Side-chain edits in a minibinder against the SPX domain of yeast GDE1

The starting design is a 94-residue, three-helix minibinder that lies against a mostly helical surface of its target, the SPX domain of the glycerophosphocholine phosphodiesterase GDE1 from Saccharomyces cerevisiae. All structures and outcomes here are computed predictions, with no experiment behind them.

Target sequence: MKFGKTFANHRIPEWSSQYVGYKSLKKMIKEITRLQEDIYRAHNKNSYDEGRPPTKMRDSSNSAQNYLDSPKIQKLLASFFFAVDRDIEKVDTFYNSQYAEYKKRFERLLSSNQFNEIKSTLVVDANKEDAVAQTLLTKDTREMNMLLKGTSQASRLSYHKDDLIEIQSILAELRKQFRNLKWYAELNKRAFGKILKKLDKKVGTNQQMSTMK

Starting binder: MNVVLEDLVMAIILLLAAAFKGKITPEELRETYIDLKRQIDEERERLEEELEEAEEEGDEDRAEENEAEVQDAKKIKQYLEAVIIAAYIILNLS

Binder helix 1 sets Met10, Ile13, Leu16 and Phe20 against hydrophobic target residues including Phe106, Phe115, Leu171 and Phe178. Helix 2 covers target Leu137 and the neighbouring loop. Helix 3 runs from salt bridges with target Lys103 and Glu107 to a nonpolar patch around target Leu136 and Leu148.

Residues numbered above 94 belong to the target, and lower numbers are the binder's unless stated otherwise. Each mutant is made from, and compared with, the best design so far, called the incumbent.

1. Lysine in place of Arg30, with alanine in place of Asn92, scores above the starting design. On helix 2, Arg30 hydrogen-bonds to the backbone of target Leu137 but sits near the like charge of Lys139. Lys30, though also positive, bonds to the backbones of both without that close approach of charges. On helix 3, Ala92 meets target Leu148, where asparagine had no steady partner. Either edit could be responsible, and both are carried forward.

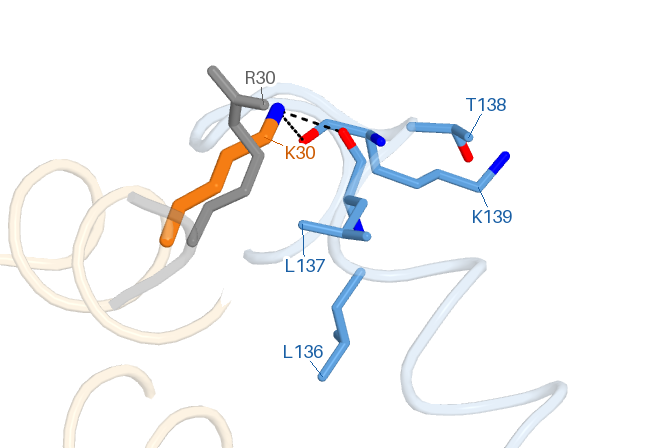
Lysine (orange) in place of binder Arg30 (gray), with target Leu136, Leu137, Thr138 and Lys139 in blue. The close-ups each come from a single predicted structure, whose polar contacts are dashed; a bond that most other predictions lack is treated as absent in the text.

2. With glutamine in place of Pro26 and leucine in place of Ile85, predicted binding is reduced. Pro26 on helix 2 rests against target Thr141, whereas glutamine finds no lasting contact. On helix 3, Leu85 keeps most of isoleucine's neighbours but exchanges target Ala133 for Leu122. Lost packing at one site or altered shape at the other could explain the drop. The incumbent stays.

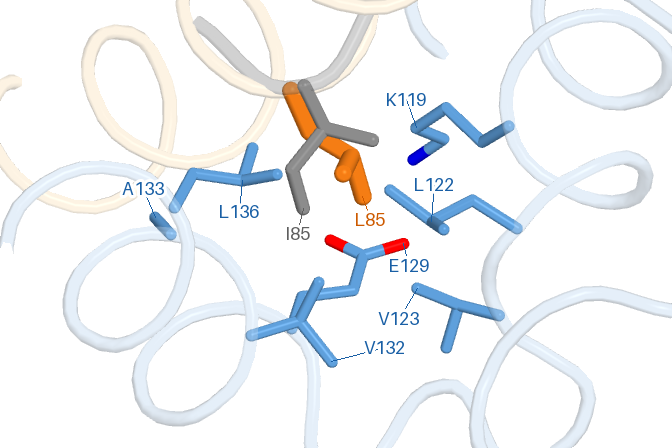
Leucine in place of binder Ile85, among target Lys119, Leu122, Val123, Val132 and Ala133.

3. Glutamate in place of Lys30 scores far below the incumbent and is discarded. Lysine donates hydrogen bonds to the target backbone at Leu137 and Lys139, which a carboxylate cannot do. The mutant cannot be placed on the target with confidence, so there are no new contacts to inspect. A reasonable inference is that backbone carbonyl oxygens here welcome a positive donor and repel an acid.

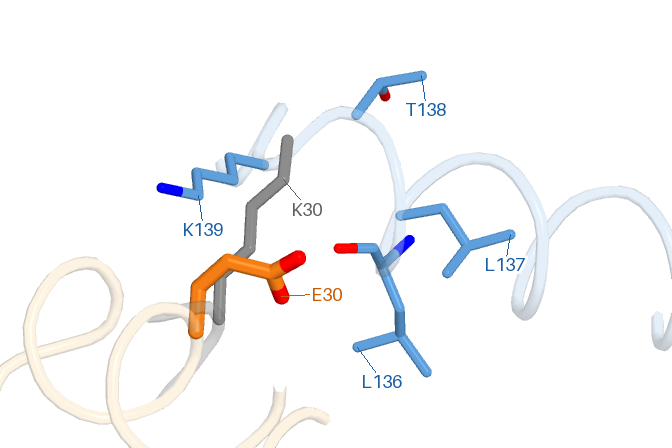
Glutamate in place of binder Lys30, with target Leu136 through Lys139.

4. Asparagine in place of Tyr79 is predicted to be neutral. The tyrosine on helix 3 lies across target Phe106, Glu107 and Leu110 and hydrogen-bonds to Glu107, while the smaller asparagine reaches only Leu110. New contacts elsewhere, such as Val9 with target Lys103, may compensate, but it is unclear why losing the ring costs so little. Tyr79 is retained.

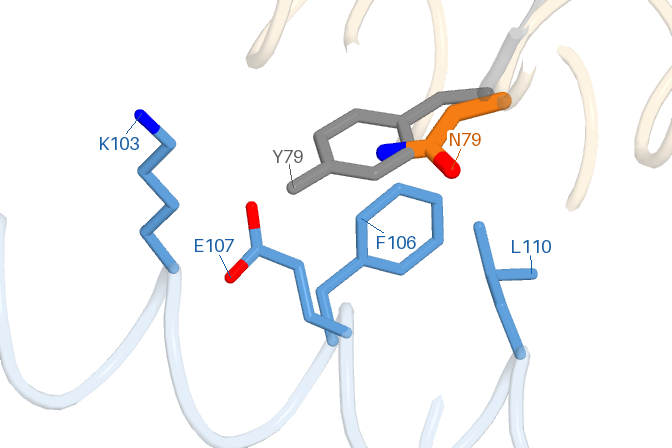
Asparagine in place of binder Tyr79, facing target Lys103, Phe106, Glu107 and Leu110.

5. Isoleucine in place of Pro26 improves predicted binding. Both side chains touch target Thr141, but in the mutant Lys30 also hydrogen-bonds to that threonine, and Ile85 reaches target Leu136. Isoleucine may preserve the nonpolar contact while freeing the start of helix 2 from proline's backbone constraint. This mutant becomes the incumbent.

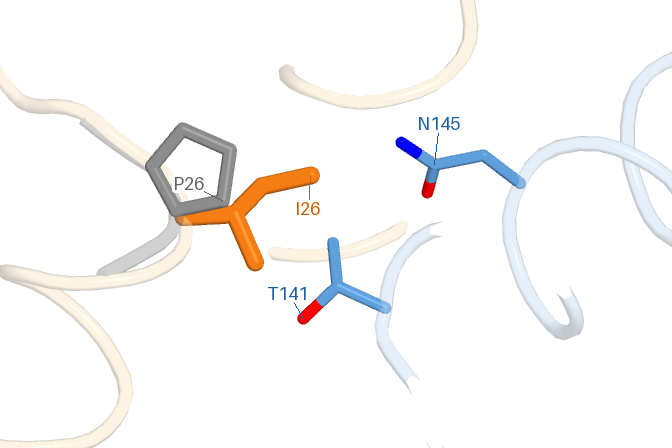
Isoleucine in place of binder Pro26, near target Thr141 and Asn145.

6. Glycine in place of Glu6, together with isoleucine in place of Phe20, scores slightly above the incumbent. Both sit on helix 1. Glu6 leans on target Tyr95 and Tyr99 and hydrogen-bonds to the former, while glycine only grazes them. Ile20 keeps target Ile167 and Gln168, gives up Ile118 and Leu171, and picks up Leu164. The backbone of Met1 also gains a hydrogen bond to target Asp92. These mixed changes do not single out a cause, and both edits are kept.

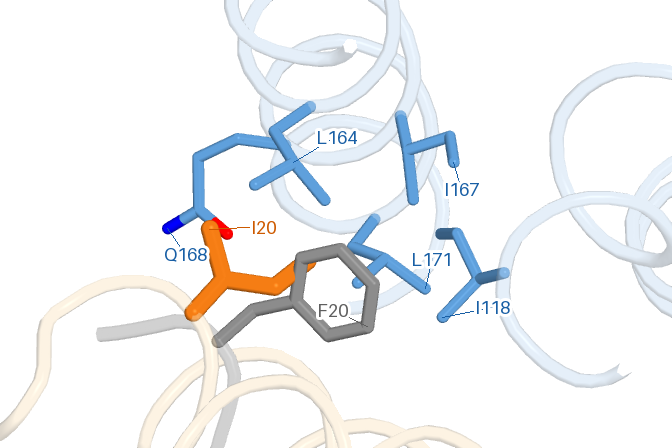
Isoleucine in place of binder Phe20, with target Ile118, Leu164, Ile167, Gln168 and Leu171.

7. Leucine in place of Val3 and threonine in place of Tyr88 leave predicted binding essentially unchanged. Early in helix 1, the longer leucine settles against target Tyr95 and Ala185, which valine hardly reaches. On helix 3, threonine holds target Leu136 and Met144 but loses tyrosine's contact with Leu148. A gain may offset a loss, or both may be minor. Neither edit is adopted.

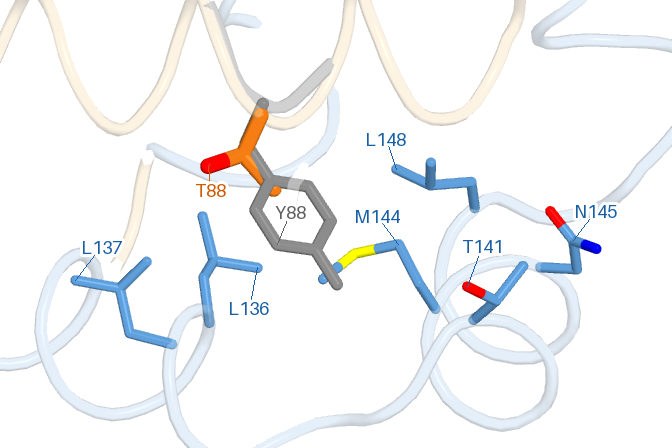
Threonine in place of binder Tyr88, beside target Leu136, Met144 and Leu148.

8. Tryptophan in place of Ile85 scores about level with the incumbent. Isoleucine nestles among target Lys119, Val123, Glu129, Val132, Ala133 and Leu136. The indole keeps Lys119 and Val132, trades the others for Leu122 and Val124, and hydrogen-bonds to the Lys119 backbone. The site seems able to accommodate a large ring without rewarding it, and Ile85 stays.

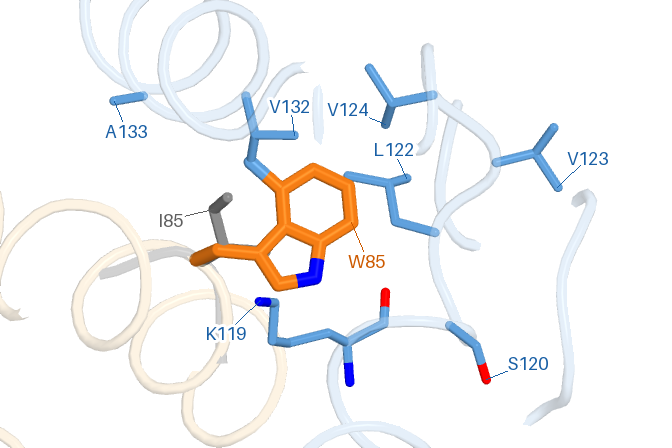
Tryptophan in place of binder Ile85, among target Lys119, Leu122, Val124 and Val132.

9. Tyrosine in place of Val3, paired with glutamine in place of Ile85, is predicted to be slightly deleterious. Tyr3 gains fuller contact with target Tyr95 and Ala185 as Met1 loses both, so it may simply displace a neighbour. Gln85 keeps target Lys119, Val132 and Leu136 but lets go of Val123, Glu129 and Ala133. An amide may suit this largely nonpolar patch less well, though the pairing prevents assigning blame. Both edits are dropped.

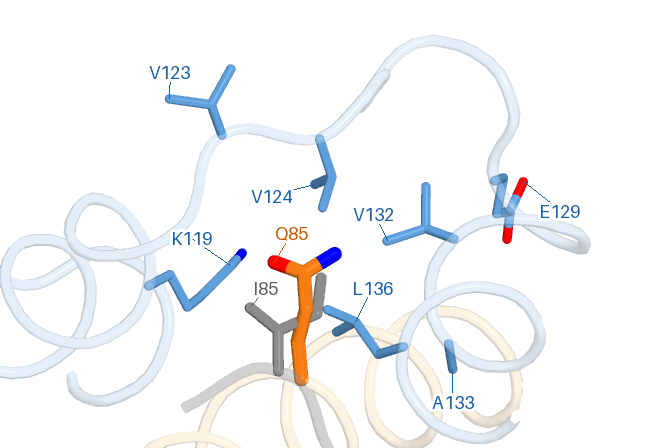
Glutamine in place of binder Ile85, with target Lys119, Val123, Val132 and Leu136.

10. Leucine in place of Met1 plus phenylalanine in place of Ile34 scores below the incumbent. The flexible N-terminal methionine touches target Val91, Asp92, Tyr95 and Ala185. Branched leucine retains only target Asp92 and Tyr95, and the backbone hydrogen bond to that aspartate disappears. On helix 2, Phe34 meets target Leu137 as isoleucine did, while nearby Lys37 loses its bond to target Gln134. Either site could account for the decline, and neither edit is kept.

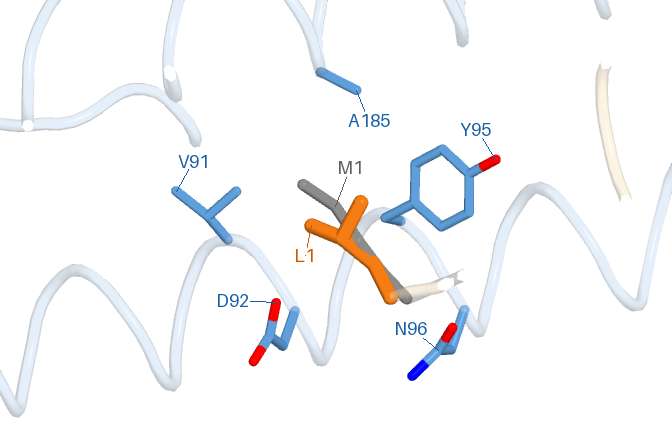
Leucine in place of binder Met1, near target Val91, Asp92, Tyr95 and Ala185.

11. Predicted binding is unchanged with glutamate in place of Asp7. Either acid on helix 1 forms a salt bridge with target Lys182, but the longer one also approaches the negative charge of target Glu186. The extra methylene apparently adds little to a pairing that aspartate already makes, and Asp7 remains.

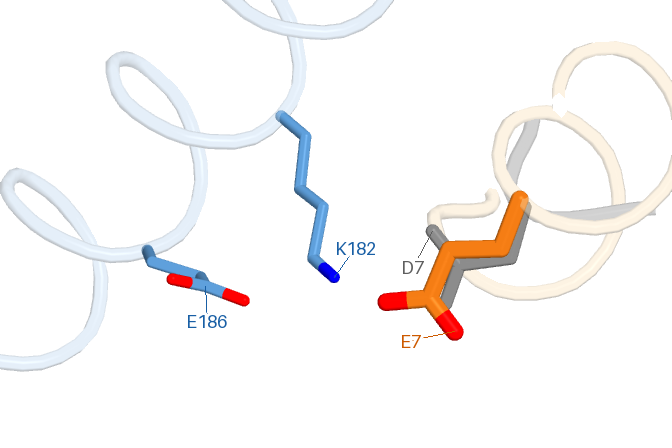
Glutamate in place of binder Asp7, beside target Lys182 and Glu186.

12. Glutamate in place of Asp7, now with aspartate in place of Leu14, is predicted to be neutral. Glu7 behaves as it did alone. Further along helix 1, Leu14 lies against target Arg175, and aspartate adds a salt bridge to that contact. The ion pair may only repay the cost of stripping water from the charges and giving up leucine's nonpolar surface. The incumbent stands.

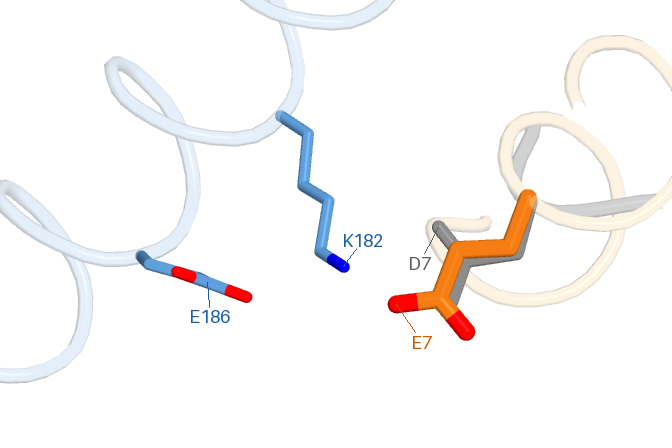
Glutamate in place of binder Asp7 in the double mutant, with target Lys182 and Glu186.

13. Tyrosine in place of Ala92 scores much the same as the incumbent. Near the end of helix 3, alanine now only brushes target Asn145, Leu148 and Lys149, whereas the ring makes firm contact with Leu148. Meanwhile Ile26 and Glu27 lose their hold on target Thr141, which may cancel any benefit. Ala92 is retained.

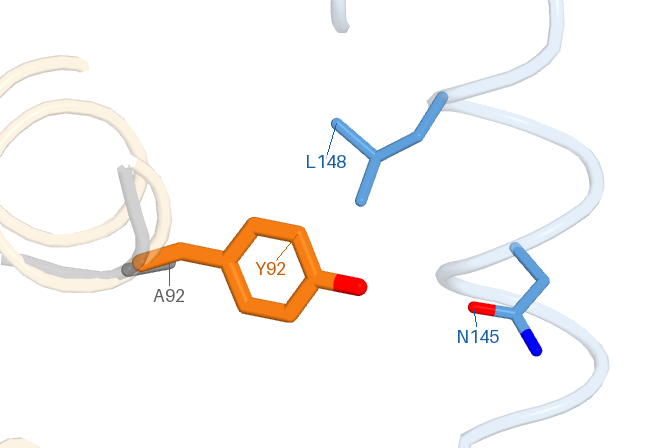
Tyrosine in place of binder Ala92, near target Asn145 and Leu148.

14. With methionine in place of Ala17 and proline in place of Lys37, predicted binding is about the same. Ala17 on helix 1 touches target Leu171, and methionine extends to Gln168, Ala172 and Arg175 as well. Pro37 exchanges lysine's hydrogen bond to target Gln134 for contact with Leu137. Proline usually strains a helix, so a cost in helix 2 could mask a gain from methionine. Neither edit goes forward.

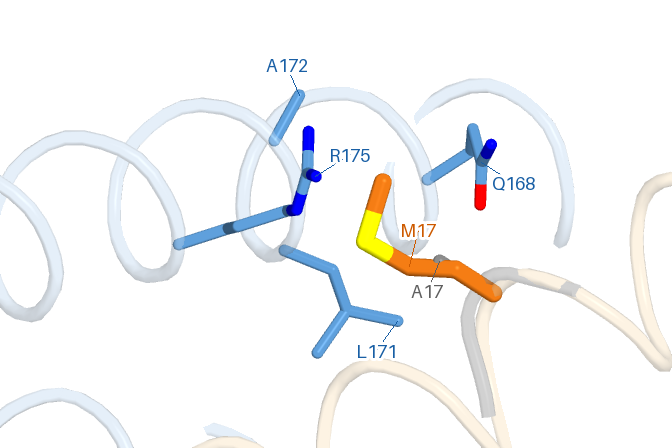
Methionine in place of binder Ala17, facing target Gln168, Leu171, Ala172 and Arg175.

15. Phenylalanine in place of Ile84 is predicted to be slightly beneficial. From helix 3, isoleucine reaches only target Ala133, while the ring spans Ala133, Leu136 and Leu137. Broader coverage of this hydrophobic patch is the likely reason. Elsewhere, Lys75 gains a salt bridge with target Glu107 and Lys37 loses its bond to target Gln134. The mutant takes over as incumbent.

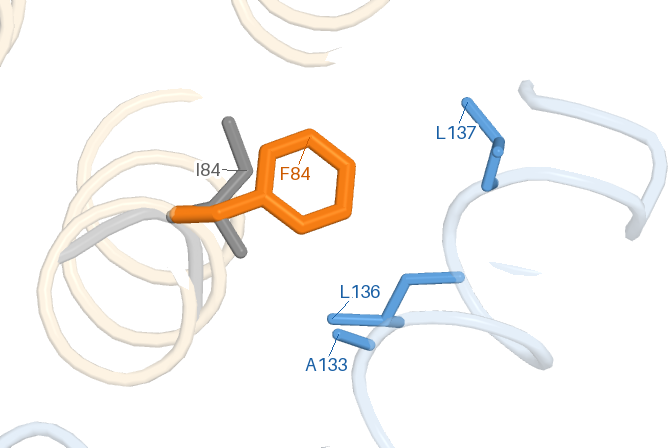
Phenylalanine in place of binder Ile84, with target Ala133, Leu136 and Leu137.

16. Leucine in place of Ala17, along with glutamine in place of Lys37, scores on a par with the incumbent. Leucine adds target Gln168 and Arg175 to alanine's contact with Leu171, but Ile20 loses target Leu164 and Ile167. Lys37 is by now only just in reach of target Gln134, and glutamine has no stable partner. Packing appears to be redistributed with little net gain, and both edits are left behind.

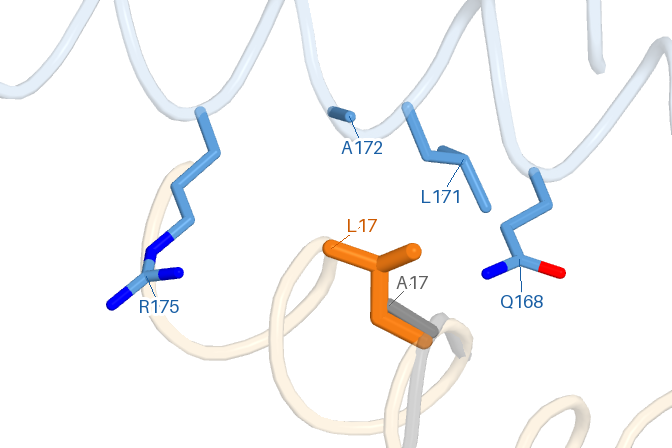
Leucine in place of binder Ala17, facing target Gln168, Leu171, Ala172 and Arg175.

17. Glutamate in place of Tyr79 and threonine in place of Glu81 are together predicted to be neutral. Glu79 still touches target Phe106 and Leu110 and forms a salt bridge with Lys103, but tyrosine's hydrogen bond to Glu107 gives way to a meeting of like charges. Attraction and repulsion may roughly balance. Position 81, also on helix 3, shifts from target Asp130 to Glu129. The incumbent holds.

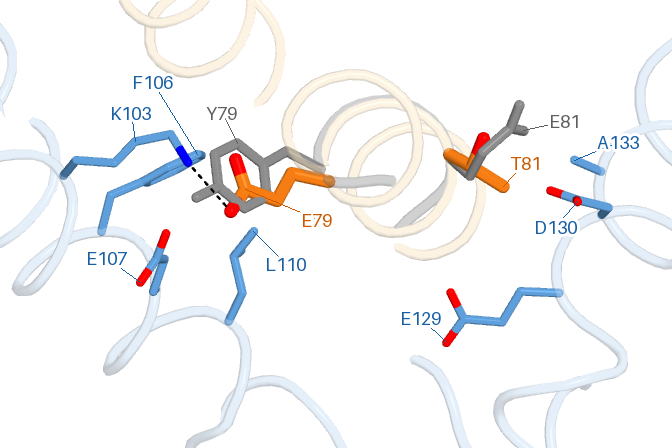
Glutamate in place of binder Tyr79 and threonine in place of Glu81, with target Lys103, Phe106, Glu107, Glu129 and Asp130.

18. Glutamine in place of both Lys75 and Ala82 leaves predicted binding unchanged. Gln75 replaces a salt bridge to target Glu107 with hydrogen bonds to Lys103 and Glu107. Further along helix 3, Gln82 lies against target Phe115 and Glu129 and bonds to Lys119, all of which alanine merely skims. Such polar bonds compete with water, which may explain the lack of gain. Neither edit is taken up.

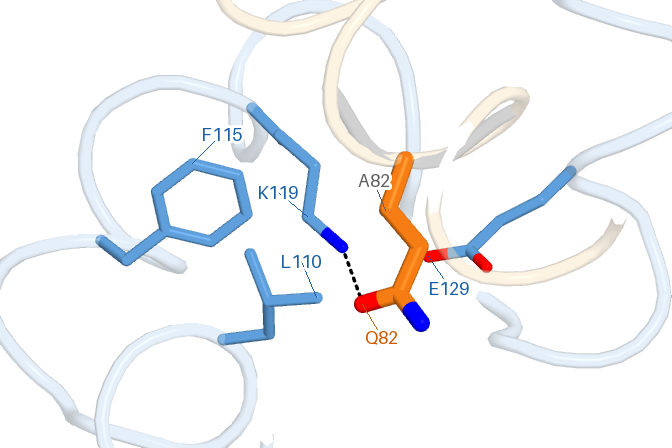
Glutamine in place of binder Ala82, among target Leu110, Phe115, Lys119 and Glu129.

19. Arginine in place of Ser94 scores about even with the incumbent. The C-terminal serine makes no consistent contact, and arginine has only a glancing one with target Leu157. This position probably lies too far toward the edge of the interface to matter much, and Ser94 stays.

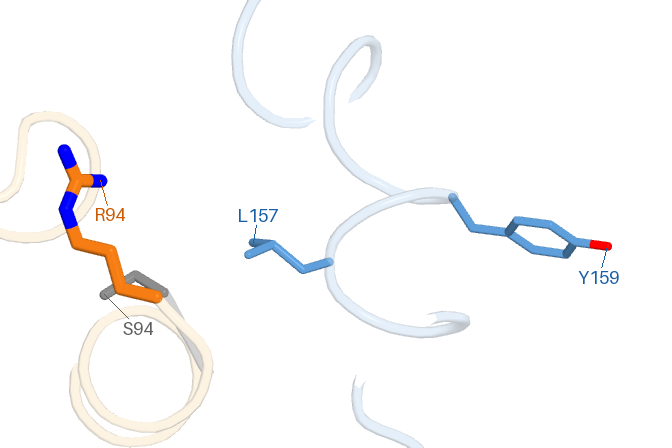
Arginine in place of binder Ser94, near target Leu157 and Tyr159.

The best design overall is mutant 15, which differs from the start by Gly6, Ile20, Ile26, Lys30, Phe84 and Ala92. It scores far above the starting design, and its interface is predicted with confidence.

Final binder: MNVVLGDLVMAIILLLAAAIKGKITIEELKETYIDLKRQIDEERERLEEELEEAEEEGDEDRAEENEAEVQDAKKIKQYLEAVFIAAYIILALS

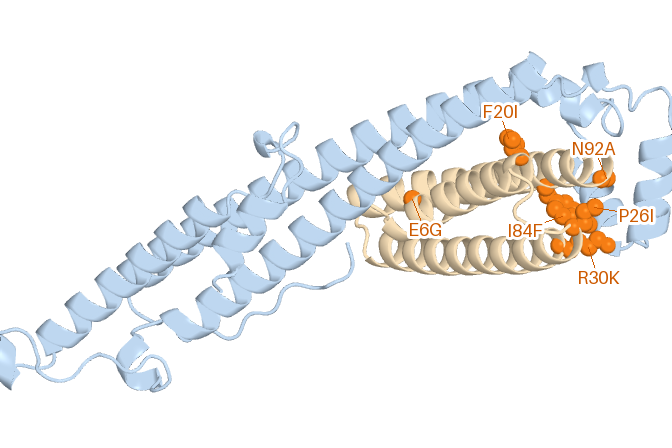
The final complex, with the target in pale blue, the binder in pale orange and side chains that differ from the start as orange spheres.

For this target, the predictions favor a long hydrophobic face with a few well-placed polar groups. Met10, Ile12, Ile13 and Leu16 on helix 1 cover target Phe106, Phe115, Leu171 and Phe178, while Ile89, Ile90 and Leu93 continue the packing on helix 3. These positions are never varied, so their importance is inferred from contacts alone. Among those that are varied, single edits support isoleucine at 26, against target Thr141, and more modestly phenylalanine at 84, over target Leu136 and Leu137. Gly6, Ile20 and Ala92 are supported only as members of pairs.

The sharpest preference is at binder position 30, where the models favor a positive hydrogen-bond donor such as lysine, directed at the target backbone around Lys139. Glutamate there is the clearest thing to avoid. Either acid serves at position 7, opposite target Lys182. Isoleucine suits position 85 and tryptophan is tolerated, whereas leucine or glutamine there, like leucine at position 1, appears only in double mutants with reduced predicted binding. Extra bulk at 3, 17, 82, 92 or 94 and new salt bridges from 14 or 79 bring no predicted gain in the combinations tried, so an added contact should always be weighed against what it displaces.